# Reading the interface of a minibinder against a DUF3299 protein

The starting design is a helical minibinder of 85 residues that lays its first helix across the strands and loops of its target, a DUF3299 domain-containing protein from Opitutaceae. All structures and binding outcomes here come from predictions of the interface, and none has been tested by experiment.

Target sequence: MHPRWRRILLTTLWIALLSAAGVRAMEAAEGKISLKDYVPVGFNFLGKFEIDLNDLEAIGSMTEEEYAAAKIPDDIKELDGKKVCIPAYMLPVVFADGGVTEFLGMASTTSCCYGVEPKLTEIIAVRMTKGSTQSLMDSPLFLFGTLRVGPVVDDGFVTAIYSMECDKVSW

Starting design: LPTYVRMLRWIARRLRRSGNIDVAEAIERVLALIDGDDDAAMRAIREAIRVAGRNPNPRHARRVQRSLRLALEAVEEQKRRRASQ

Structure prediction before any mutation:
């Protein structure tokens, strides 16, 4: 069990980052993109399996990257490089160009607001392909973009297994 | 490694690439102290408050500092409770 101060510190840091991010009202450009080419995909599908990167016995001599890649089902891997529409909640991360340019797409708000630990299968690392989008944290959104399926690694640690090059956000 | 730690690592990397170095370093310092002691955590939070004050947007700086002061109070209270056991 983690000490309460670490959870309080991390929660407070999340709130501070979100507060810093959320003040500027930003205009999203209306898309001229045809949305009919985006296949609907939900977190009920993307999150149908488990990855436990703390199960050292099961991982053995593999890297986190190798293990995570092997755990992703083939039917989900087939979505790699596909244009998709995914319902998600936004956790803003990078502000530029008058709005949010990078954010985390999440299956629910429960993990960020109530201290429930999210699963890697319930998060998408999102980057806008052009410009920025409005910062909206407590509303369900639709993310239209190219899904990338595979581990994202920082210093040997997997930080995401889904990312998206996002063309448009709709609400 | 908990998922929220992995998320914070991703966030810090993206903030560094976008030029938000001060915030990225503050997050990285917190990550380094997750398993540290209460005194190290308090020192890191006090430094983060000082760094946040360098932000040229005073409204943003005040919001960040207020949140960090709440975290500092929580760590101080936890330290007092441990000391009374």
């Amino acid at each position: 069990m983690h000490p309460r101060w670490r959870r309080i510190l991390l929660t407070t840091l999340w709130i501070a980052l979100l507060s810093a991010a959320g003040v500027r009202a930003m205009e999203a450009a209306e898309g001229k993109i045809s949305l009919k080419d985006y296949v609907p995909v939900g977190f009920n599908f993307l999150g149908k399996f488990e990855i436990d990167l703390n199960d050292l016995e099961a991982i053995g001599s593999m890297t986190e990257e190798e293990y995570a890649a092997a755990k992703i089902p083939d039917d989900i891997k087939e979505l790699d490089g596909k244009k998709v529409c995914i319902p998600a909640y936004m956790l803003p991360v990078v502000f530029a160009d008058g709005g949010v340019t990078e954010f985390l797409g999440m299956a629910s708000t429960t993990s960020c607001c109530y201290g429930v630990e999210p699963k890697l299968t319930e998060i998408i690392a999102v980057r806008m392909t052009k410009g920025s989008t409005q910062s909206l944290m407590d509303s369900p959104l639709f993310l239209f973009g190219t899904l990338r399926v595979g581990p994202v690694v920082d210093d040997g640690f997997v930080t995401a297994i889904y990312s998206m090059e996002c063309d448009k956000v709709s609400w | 490694l908990p998922t929220y730690v992995r998320m914070l690592r991703w966030i810090a990397r993206r903030l560094r690439r976008s030029g938000n170095i001060d915030v990225a370093e503050a997050i990285e310092r917190v990550l380094a102290l997750i398993d540290g002691d209460d005194d190290a955590a308090m020192r890191a939070i006090r430094e983060a408050i000082r760094v946040a004050g360098r932000n040229p947007n005073p409204r943003h700086a005040r919001r960040v500092q207020r949140s960090l002061r709440l975290a500092l109070e929580a760590v101080e209270e936890q330290k007092r409770r441990r000391a009374s056991q």

On that helix, binder Met7, Trp10 and Ile11 cover a hydrophobic patch around target Leu104, while several arginines pair with acidic target residues. Other helices touch the target's N-terminal stretch. Each step alters the current lead, the best design up to that point.

## Arg6 to Tyr

What happens when binder Arg6 becomes tyrosine?

Prediction: The modelled interaction gets weaker, so the starting design remains the current lead. In the first helix, Arg6 lies against target Leu53 and Leu120, forms a salt bridge with Glu64 and hydrogen bonds to the Val158 backbone. The variant cannot be placed reliably, perhaps because a neutral ring cannot reproduce those polar contacts.

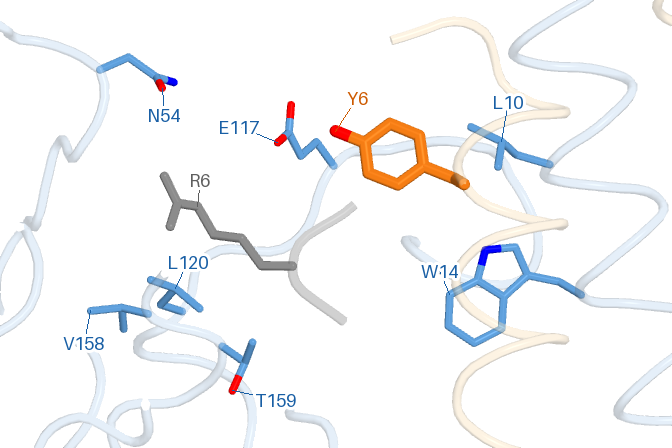
Arg6 to Tyr, overlaid on the earlier pose near target Leu120 and Val158, with the old side chain gray, the new one orange and target residues blue. Only one of the repeated predictions is pictured each time, with dashes for its possible hydrogen bonds; a bond that most other predictions lack is treated as absent in the text.

## Pro2 to Glu and His60 to Leu

How does the binder respond to Pro2 to Glu together with His60 to Leu?

Prediction: The modelled interface improves greatly, and this variant becomes the current lead. Pro2, at the start of the first helix, only grazes target Glu117; Glu2 hydrogen bonds to target Asn54 and makes a backbone hydrogen bond with Glu117. In the fourth helix, His60 hardly reaches target Ala20, whereas Leu60 rests on target Phe95, a suitable hydrophobic partner. The pose also shifts, and neither substitution can be credited alone.

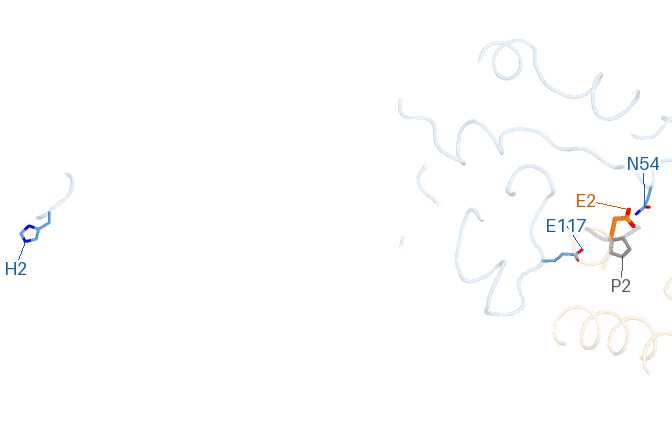
Pro2 to Glu beside target His2, Asn54 and Glu117.

## Arg17 to Glu

What does reversing a charge with binder Arg17 to Glu do?

Prediction: Predicted affinity decreases sharply, and Arg17 stays. This first-helix arginine only brushes target Glu102, and the glutamate finds no lasting partner. Binder Arg14 also loses its salt bridge to target Asp154, and binder Leu15 leaves target Val93. Added negative charge near an acidic surface may unsettle this end of the helix.

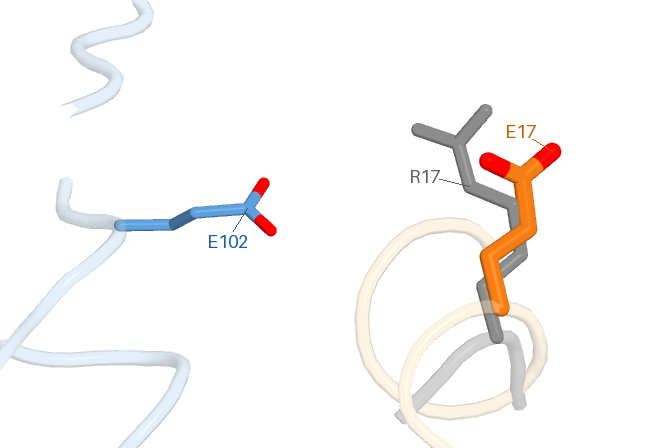
Arg17 to Glu near target Glu102.

## Arg13 to Pro

What follows from changing binder Arg13 to Pro?

Prediction: The substitution is predicted to destabilize the complex severely and is dropped. Arg13 leans on target Asp154 and pairs with Asp155, while the proline variant has no dependable pose. Proline removes both the charge and a backbone hydrogen bond donor, so it probably distorts the first helix as well.

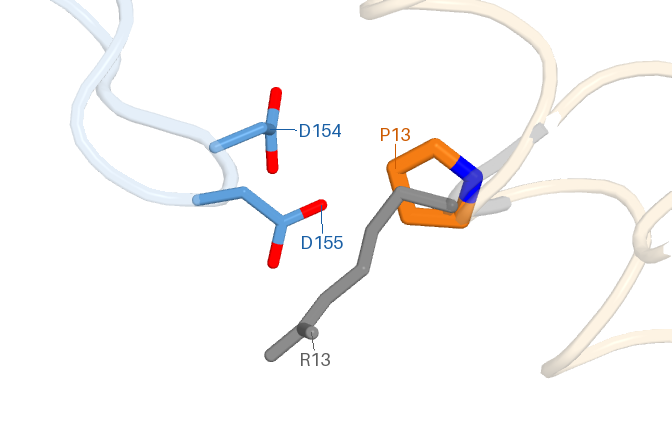
Arg13 to Pro, superimposed on the earlier pose by target Asp154 and Asp155.

## Arg59 to Lys

Does changing binder Arg59 to Lys matter?

Prediction: The predicted effect is neutral, and the current lead stands. Both side chains reach from the fourth helix to target Phe95, and their similar aliphatic stems plausibly serve equally well against its ring.

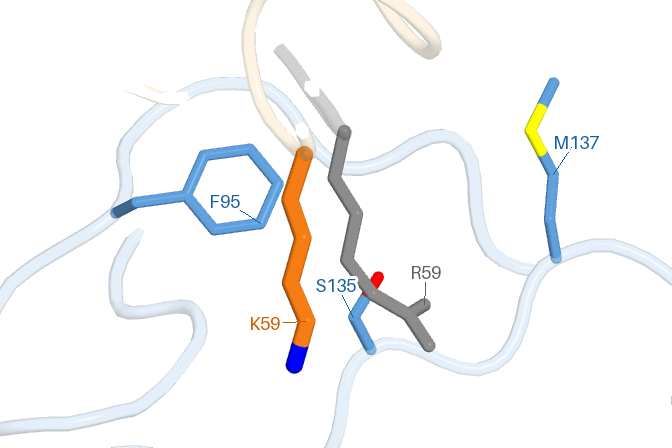
Arg59 to Lys with target Phe95, Ser135 and Met137.

## Arg66 to Asp

How does binder Arg66 to Asp fare?

Prediction: Predicted affinity increases, and Asp66 is carried forward. Arg66, in the fourth helix, skims target Cys112, and aspartate makes no persistent contact. The only new feature elsewhere is binder Glu2 approaching the like-charged target Glu64, so the contacts do not explain the gain.

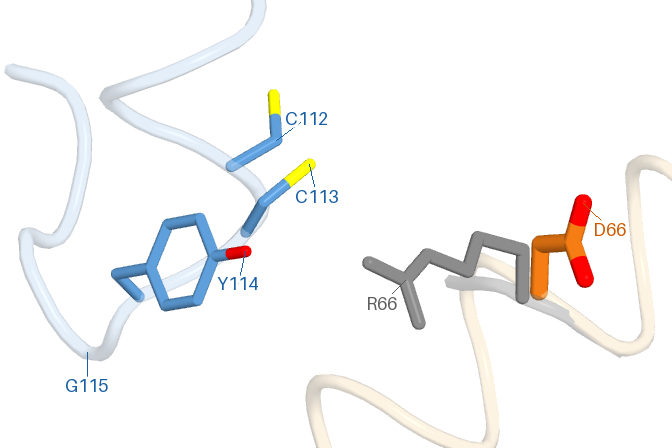
Arg66 to Asp near target Cys112, Cys113 and Tyr114.

## Leu70 to His

What is the effect of binder Leu70 to His?

Prediction: The modelled interaction is about as strong as before, so Leu70 remains. Histidine settles against target Thr110, where leucine had only a glancing contact with target Cys112. This fourth-helix position appears to accept either residue.

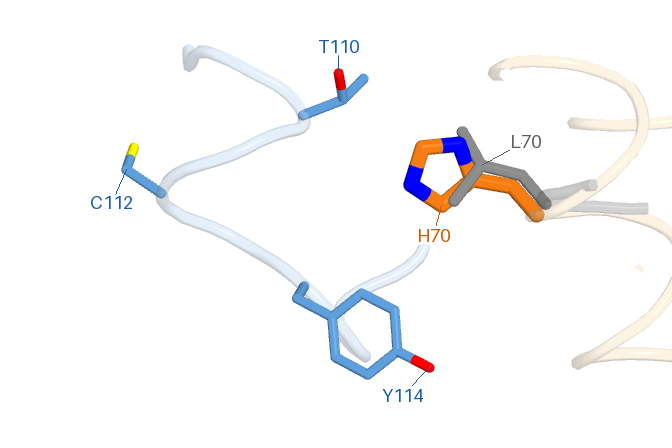
Leu70 to His among target Thr110, Cys112 and Tyr114.

## Glu2 to Phe and Arg59 to Glu

What if the binder takes both Glu2 to Phe and Arg59 to Glu?

Prediction: Predicted affinity holds roughly level, and neither is adopted. Phe2 keeps the contacts with target Asn54 and Glu117 while removing the like charge near Glu64. Glu59 still lies on target Phe95 and adds a hydrogen bond to Ser135. Both positions seem tolerant, although opposing effects could cancel.

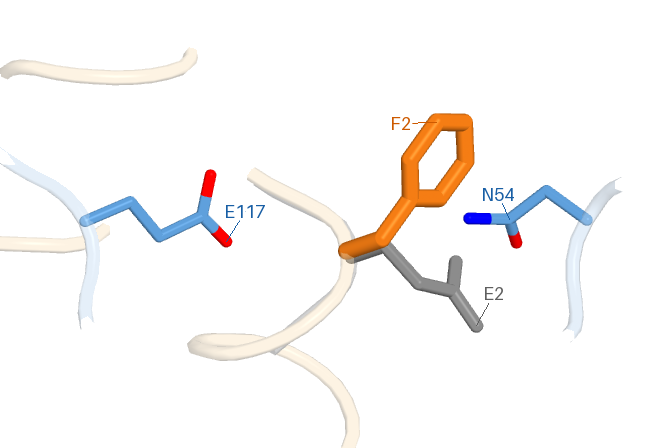
Glu2 to Phe beside target Asn54 and Glu117.

## Arg63 to Ser

What comes of shortening binder Arg63 to Ser?

Prediction: This substitution is predicted to stabilize the complex and joins the current lead. Arg63, in the fourth helix, touches target Pro92 and Met137. Serine fits against target Leu91 and Pro92 and hydrogen bonds to the Pro92 backbone. Binder Arg14, Asn57 and Arg62 gain contacts with target Val94, Phe95 and Met137, respectively, suggesting that a smaller residue lets the surfaces settle together.

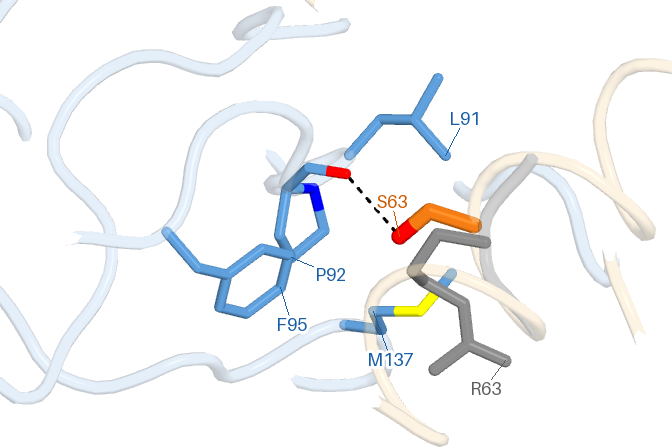
Arg63 to Ser with target Leu91, Pro92, Phe95 and Met137.

## Ser63 to Ala

What happens when binder Ser63 to Ala removes the hydroxyl?

Prediction: The modelled interface is of much the same quality, and Ser63 is retained. Alanine lacks the hydrogen bond but keeps target Leu91 and Pro92 as neighbours and adds Met137. Small size therefore seems more important here than the hydroxyl.

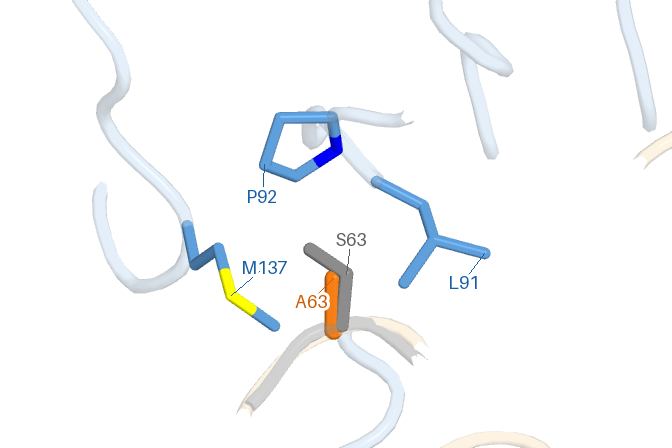
Ser63 to Ala next to target Leu91, Pro92 and Met137.

## Tyr4 to Gln

How does binder Tyr4 to Gln affect the complex?

Prediction: Its predicted stability scarcely changes, and Tyr4 stays. Tyrosine lies over target Glu117 and Pro118; glutamine keeps the Pro118 contact and hydrogen bonds to Glu117. Binder Glu2 and Thr3 lose their backbone hydrogen bonds to that glutamate, while Thr3 and Met7 gain packing nearby, apparently an even trade.

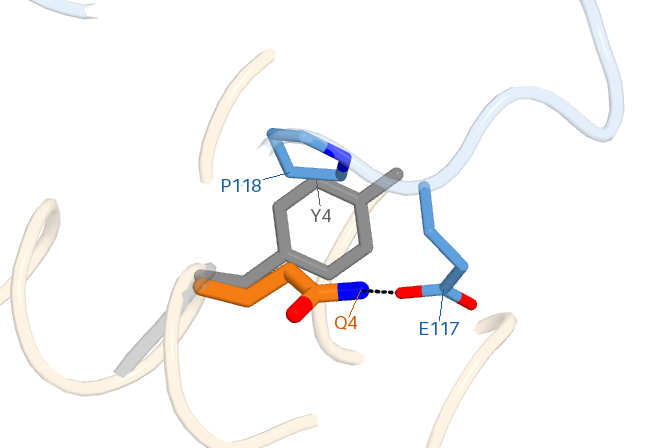
Tyr4 to Gln beside target Glu117 and Pro118.

## Ser63 to Phe

What does an aromatic ring do when binder Ser63 becomes Phe?

Prediction: The modelled interface deteriorates, so serine is kept. Phenylalanine touches target Leu91 but gives up the packing and hydrogen bond with Pro92. Some contacts form elsewhere, yet binder Met7, Arg14 and Arg59 part from target Leu104, Val94 and Phe95, respectively. As with arginine here, bulk probably hinders a close fit.

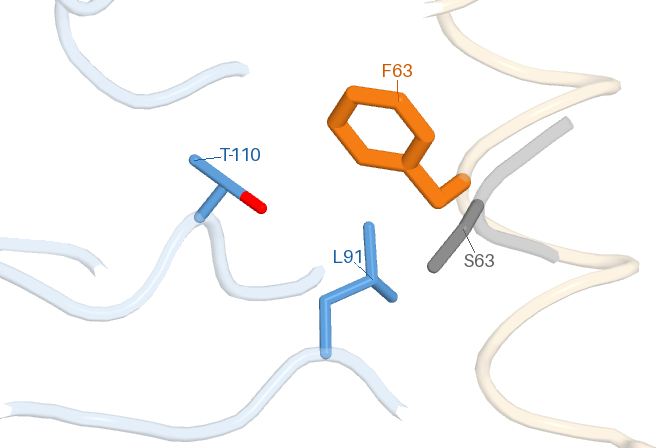
Ser63 to Phe near target Leu91 and Thr110, with the old binder overlaid on the new pose.

## Leu1 to Ala and Asp66 to Met

What results from pairing Leu1 to Ala with Asp66 to Met in the binder?

Prediction: The predicted effect is negligible, and the current lead is unchanged. Ala1 preserves the backbone hydrogen bond to target Glu117, which needs no leucine side chain. Met66 rests on target Met137, which aspartate only grazes, while binder Ser63 loses touch with target Leu91. The pair suggests that position 66 need not be acidic.

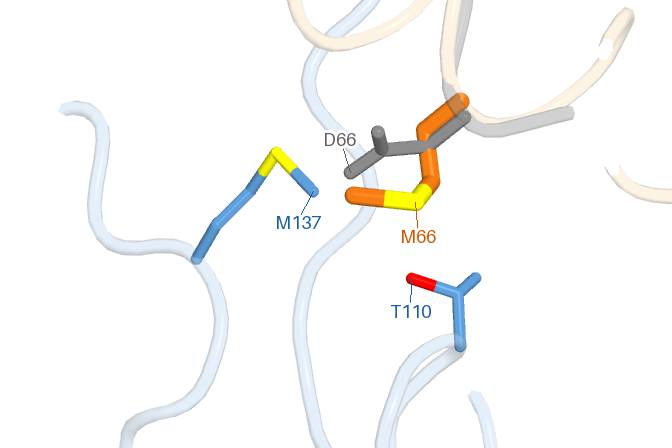
Asp66 to Met with target Thr110 and Met137.

## Arg9 to Met

What does removing a charge with binder Arg9 to Met do?

Prediction: Predicted affinity stays about the same, and Arg9 remains. In the current lead this first-helix arginine lies along target Asp154, Phe157 and Thr159 without a salt bridge. Methionine retains the Phe157 and Thr159 contacts, so a long aliphatic chain may be enough.

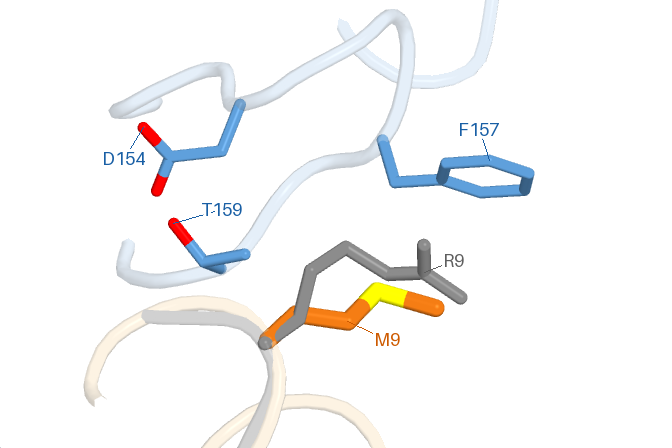
Arg9 to Met by target Asp154, Phe157 and Thr159.

## Met7 to Tyr and Ser63 to Leu

How does the binder fare with both Met7 to Tyr and Ser63 to Leu?

Prediction: The predicted effect is strongly negative, and both are discarded. Met7 nestles among target Leu104, Met106 and Ile123, and Ser63 sits against target Leu91 and Pro92. With the larger residues, the binder's placement becomes uncertain. Crowding at either site is plausible, but this step cannot separate them.

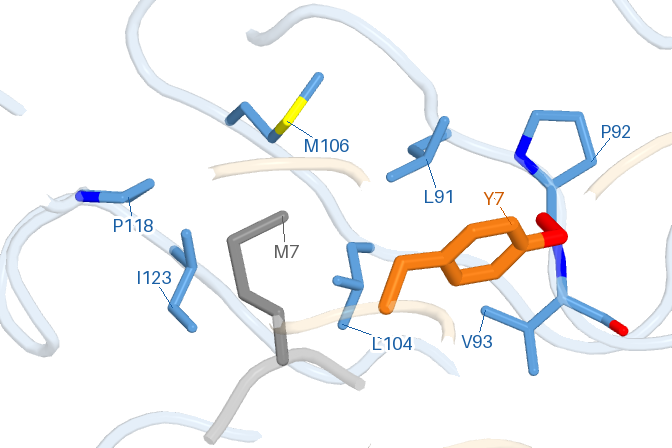
Met7 to Tyr among target Leu104, Met106, Pro118 and Ile123.

## Arg14 to His

What changes when binder Arg14 becomes His?

Prediction: The modelled interaction keeps roughly its strength, so Arg14 is retained. Arginine touches target Val94 and forms a salt bridge with Asp154. Histidine instead hydrogen bonds to target Glu102, and binder Ile11 gains contact with target Leu104, which may compensate.

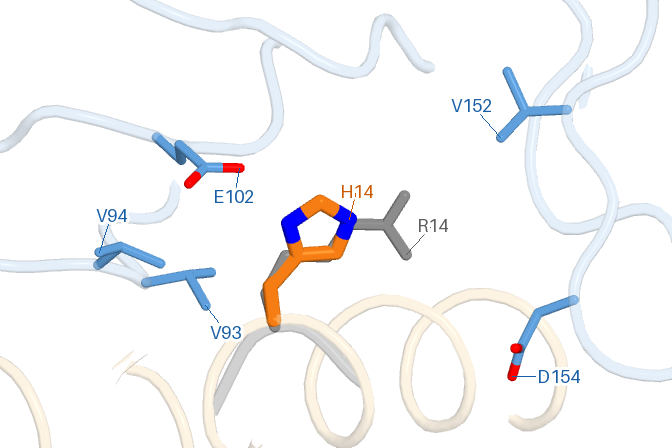
Arg14 to His near target Val94, Glu102 and Asp154.

## Arg6 to Phe

What is the result of binder Arg6 to Phe?

Prediction: The modelled interaction gets much weaker, and Arg6 stays. No trustworthy pose emerges. Phenylalanine could in principle suit target Leu53 and Leu120, but it cannot pair with Glu64 or hydrogen bond to Val158. Together with the tyrosine result, this points to a need for arginine's charge and flexible reach.

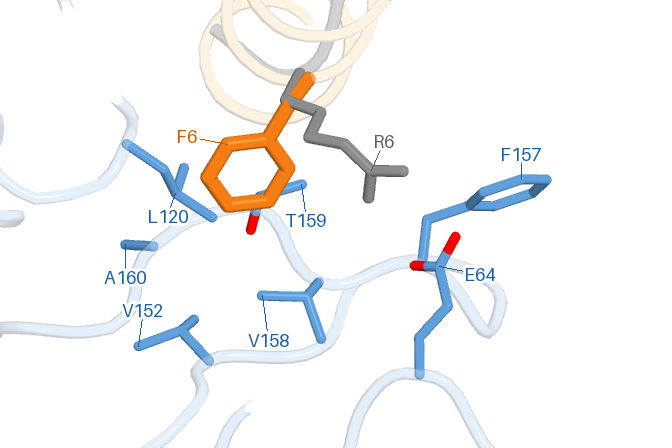
Arg6 to Phe, placed on the earlier pose near target Glu64, Leu120 and Val158.

## The best design and what this target wants

The best design of the series carries Pro2 to Glu, His60 to Leu, Arg63 to Ser and Arg66 to Asp. Its interface is confidently predicted and ranks far above that of the start.

Final design: LETYVRMLRWIARRLRRSGNIDVAEAIERVLALIDGDDDAAMRAIREAIRVAGRNPNPRLARSVQDSLRLALEAVEEQKRRRASQ

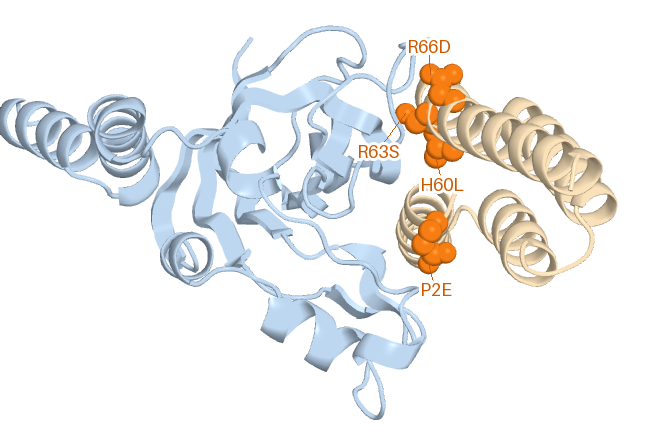
The whole final complex, with the target pale blue, the binder pale orange and side chains that differ from the start as orange spheres.

The predictions favor a first helix with a hydrophobic centre and positively charged flanks. Binder Met7, Trp10, Ile11 and Leu15 cover the target strands around Val93 and Leu104, although none is varied alone. Arginine is favored at binder position 6, facing target Glu64, at 13, facing Asp154 and Asp155, and at 17, near Glu102. The binder's N-terminus holds target Glu117 through backbone hydrogen bonds.

On the fourth helix, the predictions favor a small residue, serine or alanine, at position 63 against target Leu91 and Pro92. They also favor binder Leu60 on target Phe95, at least when introduced with Glu2, and aspartate over arginine at position 66. Binder positions 1, 4, 9, 14, 59 and 70 tolerate the alternatives tried.

The models argue against aromatic rings at binder position 6, proline at 13, negative charge at 17 and bulk at 63, including leucine there combined with tyrosine at 7.